Sequence edits to an antibody Fv against a DUF433 domain-containing protein

The target was a DUF433 domain-containing protein from the Terrabacteria group, possibly a single domain of it.

Target (residues cited without a prefix): MTLTVVAETAPLRENDGVMLVGNTRVPLDTVITVFNQGMTAEEIVCRYPSLNLADVYGTISFYLNHQEEVEIYLEKRRRQSQEIRVMNQTRFDSKVLRDRLLARKTDY

Starting Fv (heavy chain HC and light chain LC, each numbered sequentially): VH: EVQLQQSGAELVRPGASVKLSCTASGFTISGYFIHWVKQRPEQGLEWIGRIFPKDSSARYAPKFQDKATITADTSSNTAYLQLSSLTSEDTAVYYCTRFLIDYYLLDLYWGQGTTLTVSS VL: DIQMTQTTSSLSASLGDRVTISCRASQDVKYNLNWYQQKPDGTVKLLIYYADYLQSGVPSRFSGSGSGTDYSLTISNLEQEDIATYFCQQAYRAPFTFGGGTKLEIK

The predicted pose of the binder on its target:
């Protein structure tokens, strides 16, 4: 039996312009942010238990090989998030909306 | 409710060691990063390091690599900061925090601080 | 290590004023920039995270801005309770360094 070397695709999928890791709702943004802060892949899986370790390492590998492209994506995501927050504040009571957004942020 | 209760003020002599404690309530520390921050009266805040108690992995700012030791005891839900070879430069308030900020999640709580005085 | 600089150590203003506190990083921190308020009693409170996200329970007169290496905290309609020292902090890469602080006083 001989080991067959197969190129693996990055474990990322797009949902409405957001890149997600594996078959989870954890964004690429999250994994890269905490990786840069100094978390290991093992720590990341412990903190975000829906992730599996292979997908975290695959995501980090993709980032390290495509840093400029990923950083452009992350900047775009930040601008989109800021635009959504500003737009929602003008439509709704900002206290109520802010409380809802912060509640959703903690539901990972 | 999440709280971090730190141990009381310490007065110690130069050359000694001290161990400060930070006990969590409202959550189990094993799944969270616990950080330590130093503040001297006329100085800004300085990040010392952090621990992930589940696997006891600790990391330190280079300035504190030989000064500080961060540990945790998951059975007592307590993190510790040990400071060695104390000098007047170690006189400060020390904070523990539960700290993780990512793009979509804010996880930040501060202890009340522990005053350490190093004096003859 | 990423150095954080707040060149203004003390700032004097009147009630109702708009004040801006600056923070400069030695390298791009990719919006991973927090602002803290420390009251005279030593209590530390997070105001702003990710450069411009307002923490729950913080009045909307506080706002953050900036990108790259240059970030700012703005307090509009200054109130007596805003007397404090304000620190920036980068959270991009450990060690998570802080600015030297800006003490805000009411004249």
């Amino acid at each position: 039996m001989t080991l067959t070397v197969v190129a693996e695709t990055a474990p990322l999928r797009e949902n409405d312009g957001v890149m997600l890791v594996g078959n989870t709702r954890v964004p690429l943004d999250t994994v890269i942010t905490v990786f840069n802060q100094g978390m290991t892949a093992e720590e990341i899986v412990c903190r975000y238990p829906s992730l599996n370790l292979a997908d975290v390492y695959g995501t980090i590998s993709f980032y390290l090989n495509h840093q400029e492209e990923v950083e452009i994506y992350l900047e775009k995501r930040r601008r989109q998030s800021q635009e959504i927050r500003v737009m929602n504040q003008t439509r709704f009571d900002s206290k109520v909306l802010r409380d809802r957004l912060l509640a959703r942020k903690t539901d990972y | 409710e999440v709280q971090l209760q730190q141990s009381g003020a310490e007065l110690v002599r130069p050359g000694a060691s001290v161990k400060l404690s930070c006990t969590a309530s409202g959550f189990t520390i094993s799944g969270y990063f616990i950080h330590w921050v130093k503040q001297r009266p006329e100085q800004g805040l300085e990040w010392i390091g952090r621990i992930f108690p589940k696997d006891s992995s600790a990391r330190y700012a280079p300035k504190f690599q030989d000064k500080a030791t961060i540990t945790a005891d998951t059975s007592s839900n307590t993190a510790y900061l040990q400071l060695s070879s104390l000098t007047s430069e170690d006189t400060a308030v020390y904070y523990c925090t539960r700290f993780l900020i990512d793009y979509y999640l804010l996880d930040l709580y501060w202890g009340q601080g522990t005053t350490l005085t190093v004096s003859s | 290590d990423i150095q954080m600089t707040q060149t203004t150590s003390s700032l004097s203003a009147s009630l109702g004023d708009r004040v801006t506190i600056s923070c400069r990083a030695s390298q791009d921190v990719k919006y991973n920039l927090n602002w803290y308020q420390q009251k005279p009693d030593g209590t530390v409170k997070l105001l702003i995270y990710y450069a411009d996200y307002l923490q729950s329970g913080v009045p909307s007169r506080f706002s953050g801005s900036g990108s790259g290496t240059d970030y700012s905290l703005t307090i509009s309609n200054l109130e007596q309770e805003d007397i404090a020292t304000y620190f920036c902090q980068q959270a991009y890469r450990a060690p998570f360094t802080f600015g030297g602080g800006t003490k805000l006083e009411i004249k």

All structures and effects on binding were computed, not measured experimentally.

Trial 1. The starting design, the first reference, received HC I101A, LC Y31W and LC Y50W. The backbones of HC I101 and LC Y50 had hydrogen-bonded to Q37 and R78, respectively, while LC Y31 had bonded to E75 and lain against R78. Judged against the reference, the edits conferred greatly diminished predicted binding. No reliable pose emerged; the larger rings may have crowded R78.

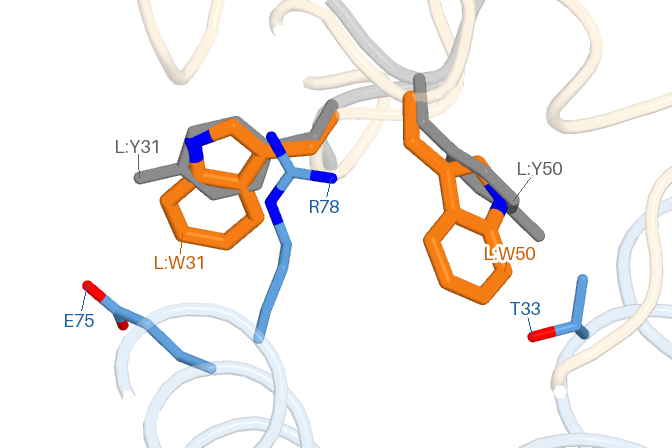
LC Y31W and Y50W with T33, E75 and R78 (old side chains gray, new ones orange, target residues blue). In every panel, a dashed line is a polar contact in that particular model; the discussion ignores those that don't recur across predictions.

Trial 2. HC F33V, HC S57D and LC F96Y altered a contact with M39, a hydrogen bond to E43 and a contact with Q37, respectively. Binding was expected to be much weaker than the reference's. The variant could not be placed with confidence, but an aspartate facing E43 was plausibly repulsive.

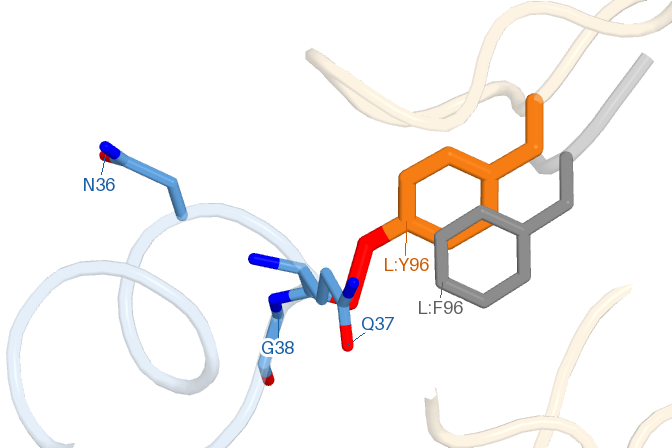
LC F96Y with N36, Q37 and G38.

Trial 3. HC I101K was combined with LC D52Q and LC Y92S. HC I101 and LC Y92 had bonded to Q37 through their backbones, the tyrosine also covering N36. LC D52 had formed a salt bridge with R78 and hydrogen bonds with Q82 and R85. According to the model, the edits sharply decreased binding. An uncertain pose left the cause open.

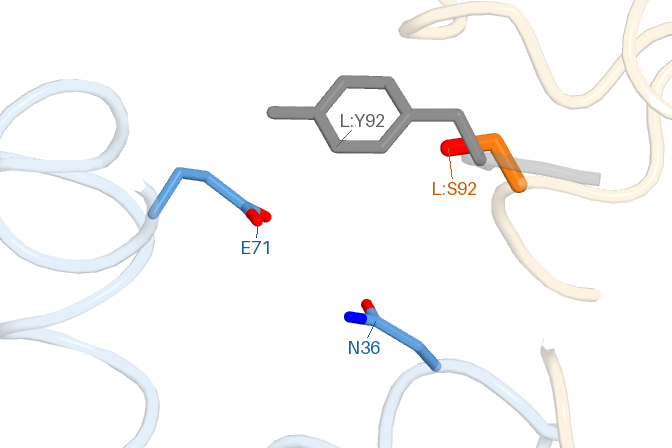
LC Y92S with N36 and E71.

Trial 4. LC K30L, Y50F and Y53T replaced a lysine paired with E71, a tyrosine whose backbone bonded to R78, and a tyrosine grazing R78, S81 and R85. This sequence was predicted to bind more loosely. No dependable pose was obtained, though leucine's inability to pair with E71 may have contributed.

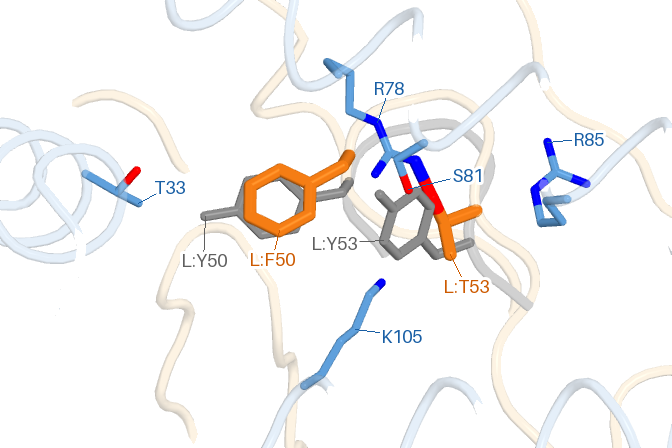
LC Y53T and Y50F with T33, R78, S81 and R85.

Trial 5. The edits were HC Y32D, HC Y103D, LC Y31L and LC D52T. HC Y32 had lacked a stable contact, whereas HC Y103 had rested against D29 and R78 and bonded to the R77 and R78 backbone. The LC residues had engaged E75, R78, Q82 and R85. The edits probably left the Fv binding far less tightly, as modelled. The pose was unresolved; lost polar contacts along that helix were one possible cause.

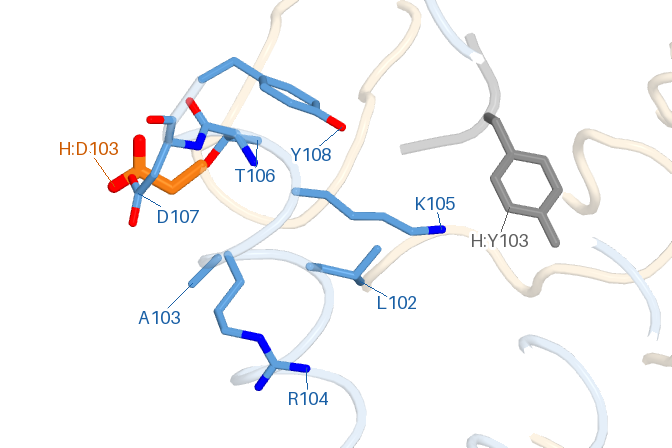
HC Y103D, laid onto the reference pose, with target residues L102 to Y108.

Trial 6. HC R59S, HC L100I and LC Y50T were tried at positions that had contacted the G38 backbone, M39 and R47, and R78, respectively. Binding dropped steeply, per the model. Without a trustworthy pose, no edit could be singled out.

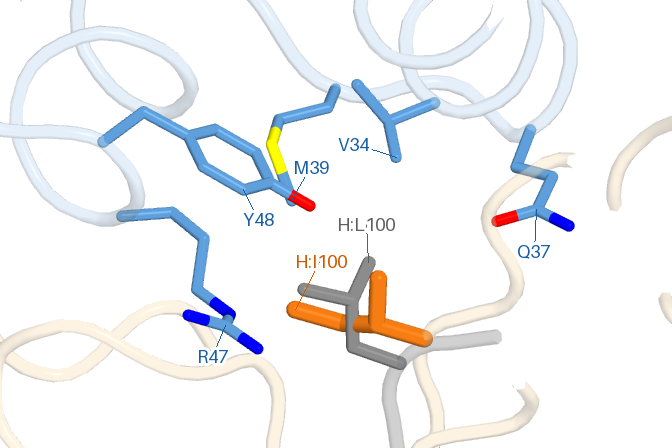
HC L100I with V34, Q37, M39, R47 and Y48.

Trial 7. HC R59L and Y104W accompanied LC D52E and S56L. HC R59 had bonded to the G38 backbone, and HC Y104 had contacted P27, D29 and R77. LC D52 had paired with R78, and LC S56 had brushed R98. Relative to the reference, the edits conferred much poorer predicted binding, with no settled pose. Keeping an acid at LC 52 was not sufficient in this combination.

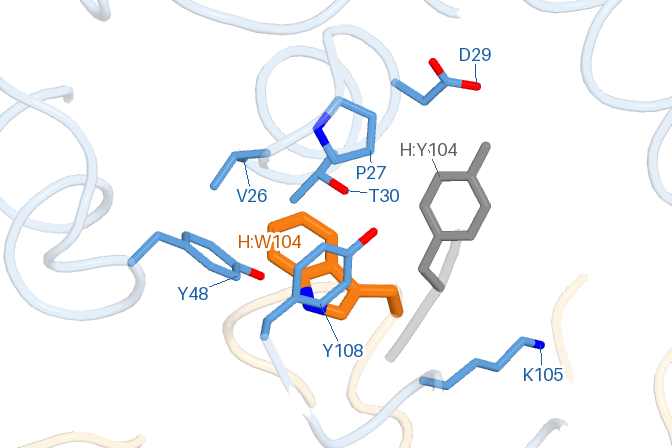
HC Y104W, laid onto the reference pose, with P27, D29, T30 and Y48.

Trial 8. HC D55L, I101D and Y104G were combined with LC Y53R. HC D55 had sat near the like-charged E43, HC I101 had bonded to Q37, HC Y104 had contacted P27, D29 and R77, and LC Y53 had skimmed R78, S81 and R85. Binding was expected to be much stronger, and this variant became the reference. HC L55 nestled against E42, E43 and C46, plausibly exchanging repulsion for nonpolar packing. The HC D101 backbone bonded to R47 and Y48. HC G104 made no lasting contact and LC R53 lay against the like-charged R85, so neither obviously explained the gain.

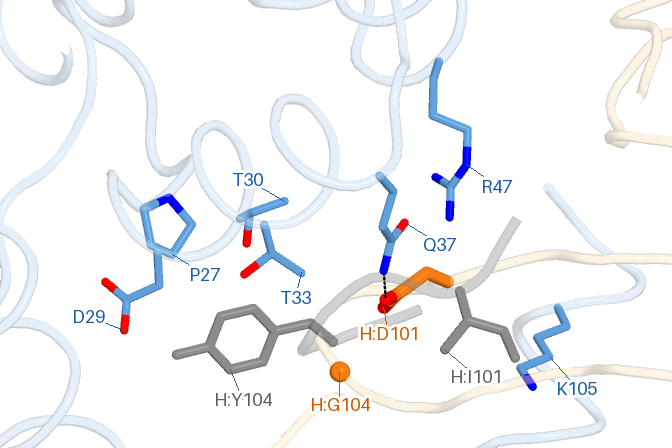
HC Y104G and I101D with P27, D29, T30, T33, Q37 and R47.

Trial 9. HC D102V, HC L105S and LC N32R replaced an aspartate now paired with R47, a leucine without stable contacts, and an asparagine grazing T33 and Q37. In the model, binding was essentially unaffected, and the reference was kept. HC V102 only brushed Y48 and HC S105 remained unengaged. A new hydrogen bond from LC R32 to T33 perhaps offset the lost salt bridge.

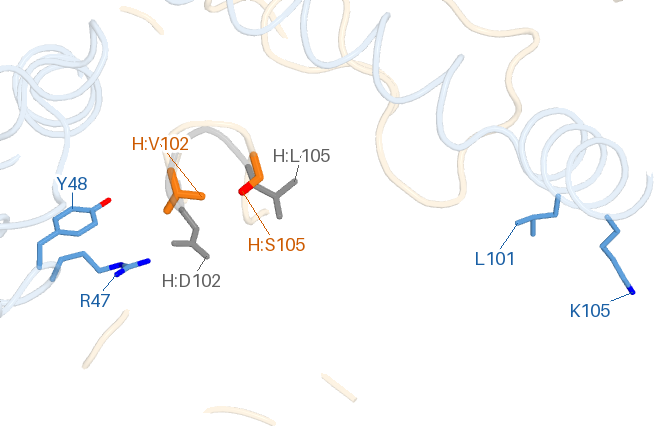
HC D102V and L105S with R47 and Y48.

Trial 10. HC L100F, HC L106M and LC F96Y were introduced together. HC L100 had lain against R47 and LC F96 against Q37, while HC L106 had no consistent partner. The sequence was predicted to bind far more loosely. Its pose was uncertain. LC F96Y had also featured in trial 2, suggesting, without isolating it, that the added hydroxyl fitted poorly.

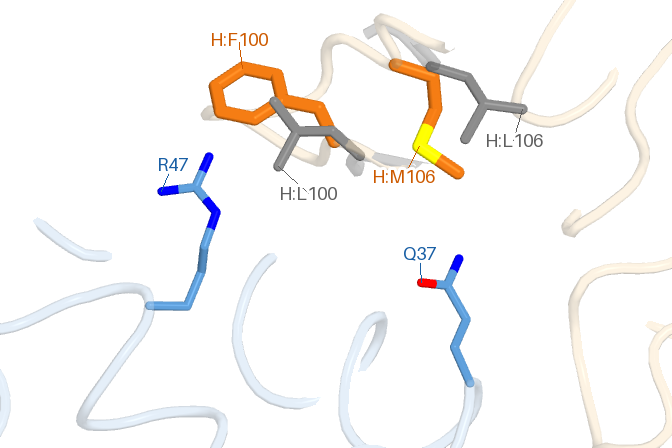
HC L100F and L106M with Q37 and R47.

Trial 11. HC F33L, HC Y103G and LC K30R changed residues that had rested against M39 and E43, Y48, and E71, respectively. The edits probably left the Fv binding more tightly, as modelled, and were carried forward. The pose shifted. HC L33 retained M39, the HC G103 backbone bonded to R78, and HC D101 took over the R78 salt bridge from LC D52. LC R30 paired with E68 and E75. Glycine may have let the loop approach R78, while arginine's broad charged group could span the acidic patch.

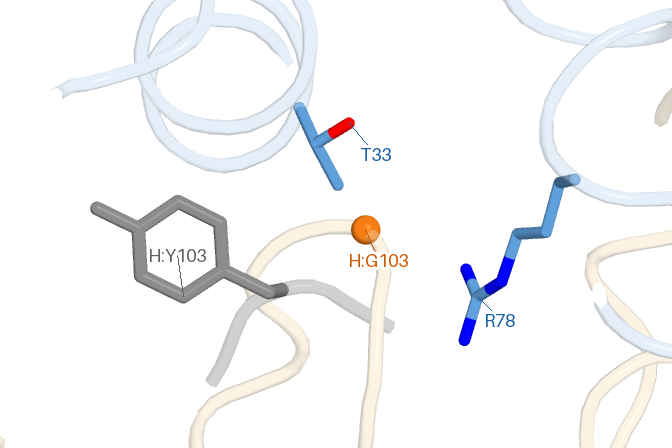
HC Y103G with T33 and R78, the earlier binder laid onto the new pose.

Trial 12. HC G31L, HC F99Y and LC Q55E were tried next. The HC G31 backbone had bonded to R47, HC F99 had grazed Q37, and LC Q55 had no persistent contact. Binding rose, per the model, giving a new reference. HC L31 kept the backbone bond and added packing against C46, the likeliest source of the gain, since contacts at the other edited positions were unchanged.

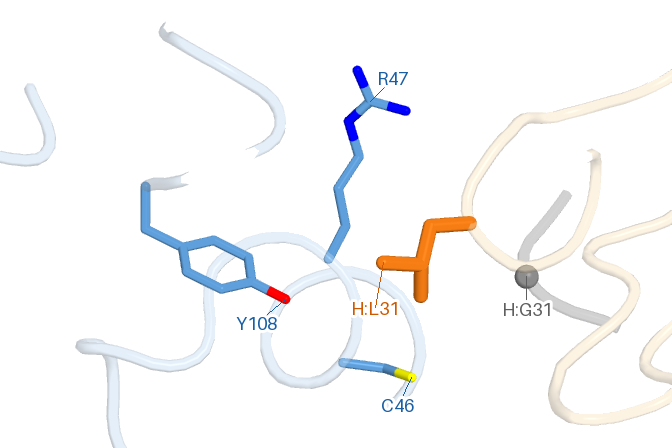
HC G31L with C46 and R47.

Trial 13. HC Y99F, HC D101I, LC R30K and LC R53Y restored starting residues. HC Y99 had grazed Q37, HC D101 had paired with R78, LC R30 had paired with E68 and E75, and LC R53 had contacted R78 and Q82. Judged against the reference, the edits conferred diminished predicted binding. HC I101 settled against T33 and Q37, LC K30 paired with E71 instead, and LC Y53 lay along R78, Q82 and R85. The new contacts apparently did not repay the lost salt bridges and the lost backbone bonds from HC G103 and G104 to R78.

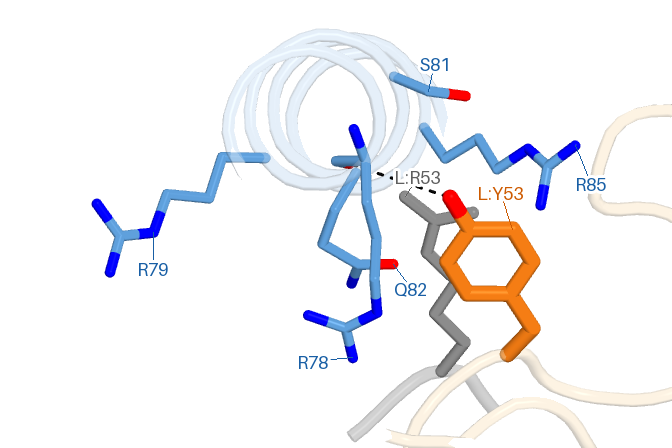
LC R53Y with R78, R79, S81, Q82 and R85.

Trial 14. The edits were HC G103Y, LC Y31P and LC R93Y. HC G103 had bonded to R78, and LC Y31 had covered E75 and R79. LC R93 had bonded to N36 and Y63 and paired with E71. Binding was expected to be much weaker than the reference's. HC Y103 bonded to R77 instead, LC P31 merely brushed R78, and LC Y93 made no stable contact. Losing the arginine's polar network probably contributed.

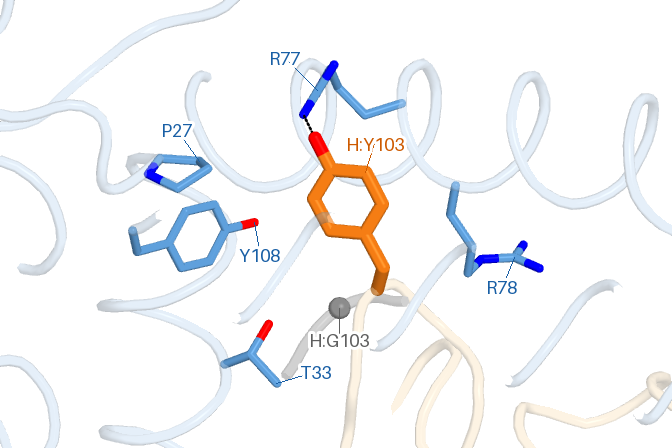
HC G103Y with P27, T33, R77 and R78.

Trial 15. HC F52R was combined with LC D52L, S56T and A94T. HC F52 had lain among M39, E43, C46 and R47. LC D52 had paired with R79, LC S56 had skimmed D93, and LC A94 had contacted the N36 backbone and Q37. According to the model, the edits greatly decreased binding. No reliable pose remained; replacing a well-packed ring with a positive charge near R47 may have been costly.

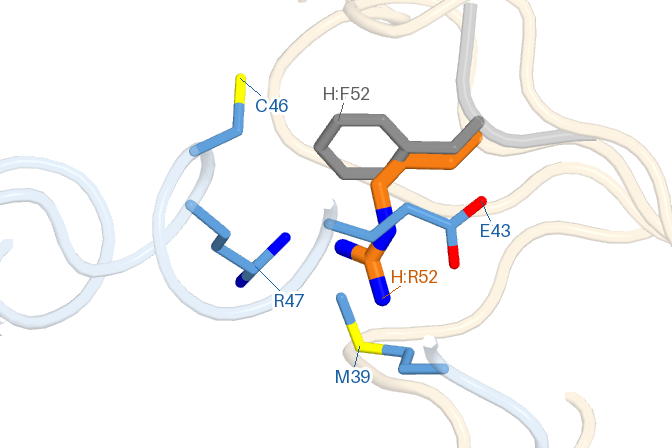
HC F52R, laid onto the reference pose, with M39, E43, C46 and R47.

The best design was that of trial 12, with a confidently modelled interface and far stronger predicted binding than the start. It carried HC G31L, F33L, D55L, F99Y, I101D, Y103G and Y104G, and LC K30R, Y53R and Q55E.

Final Fv: VH: EVQLQQSGAELVRPGASVKLSCTASGFTISLYLIHWVKQRPEQGLEWIGRIFPKLSSARYAPKFQDKATITADTSSNTAYLQLSSLTSEDTAVYYCTRYLDDGGLLDLYWGQGTTLTVSS VL: DIQMTQTTSSLSASLGDRVTISCRASQDVRYNLNWYQQKPDGTVKLLIYYADRLESGVPSRFSGSGSGTDYSLTISNLEQEDIATYFCQQAYRAPFTFGGGTKLEIK

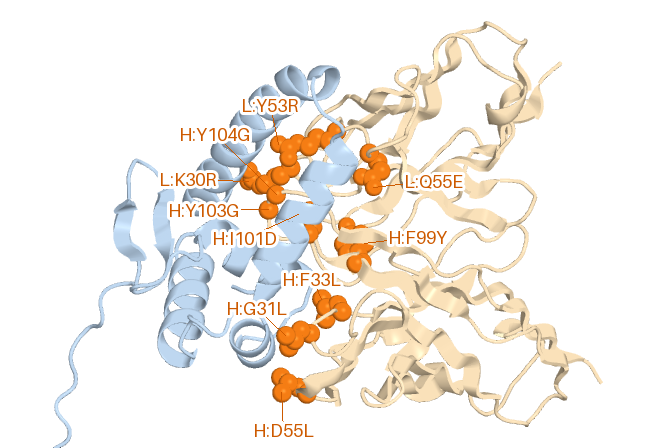
The final complex, with the target pale blue, the binder pale orange and side chains differing from the start as orange spheres.

Because edits were always grouped, single-position preferences remained inferences. Over the surface from V34 to R47, notably M39 and C46, the predictions favored nonpolar side chains: leucines at HC 31, 33, 55 and 100 and phenylalanine at HC 52. E43 was met by HC R50 and S57. At R78, they favored aspartate at HC 101 and glycines at HC 103 and 104, whose backbones bonded to it. The acidic patch of E68, E71 and E75 suited arginines at LC 30 and 93, while R79 suited LC D52 and tyrosines at LC 31 and 50. The predictions argued against acids facing E43, bulk at HC 103 and 104, and disturbing LC A94 and F96 beside Q37.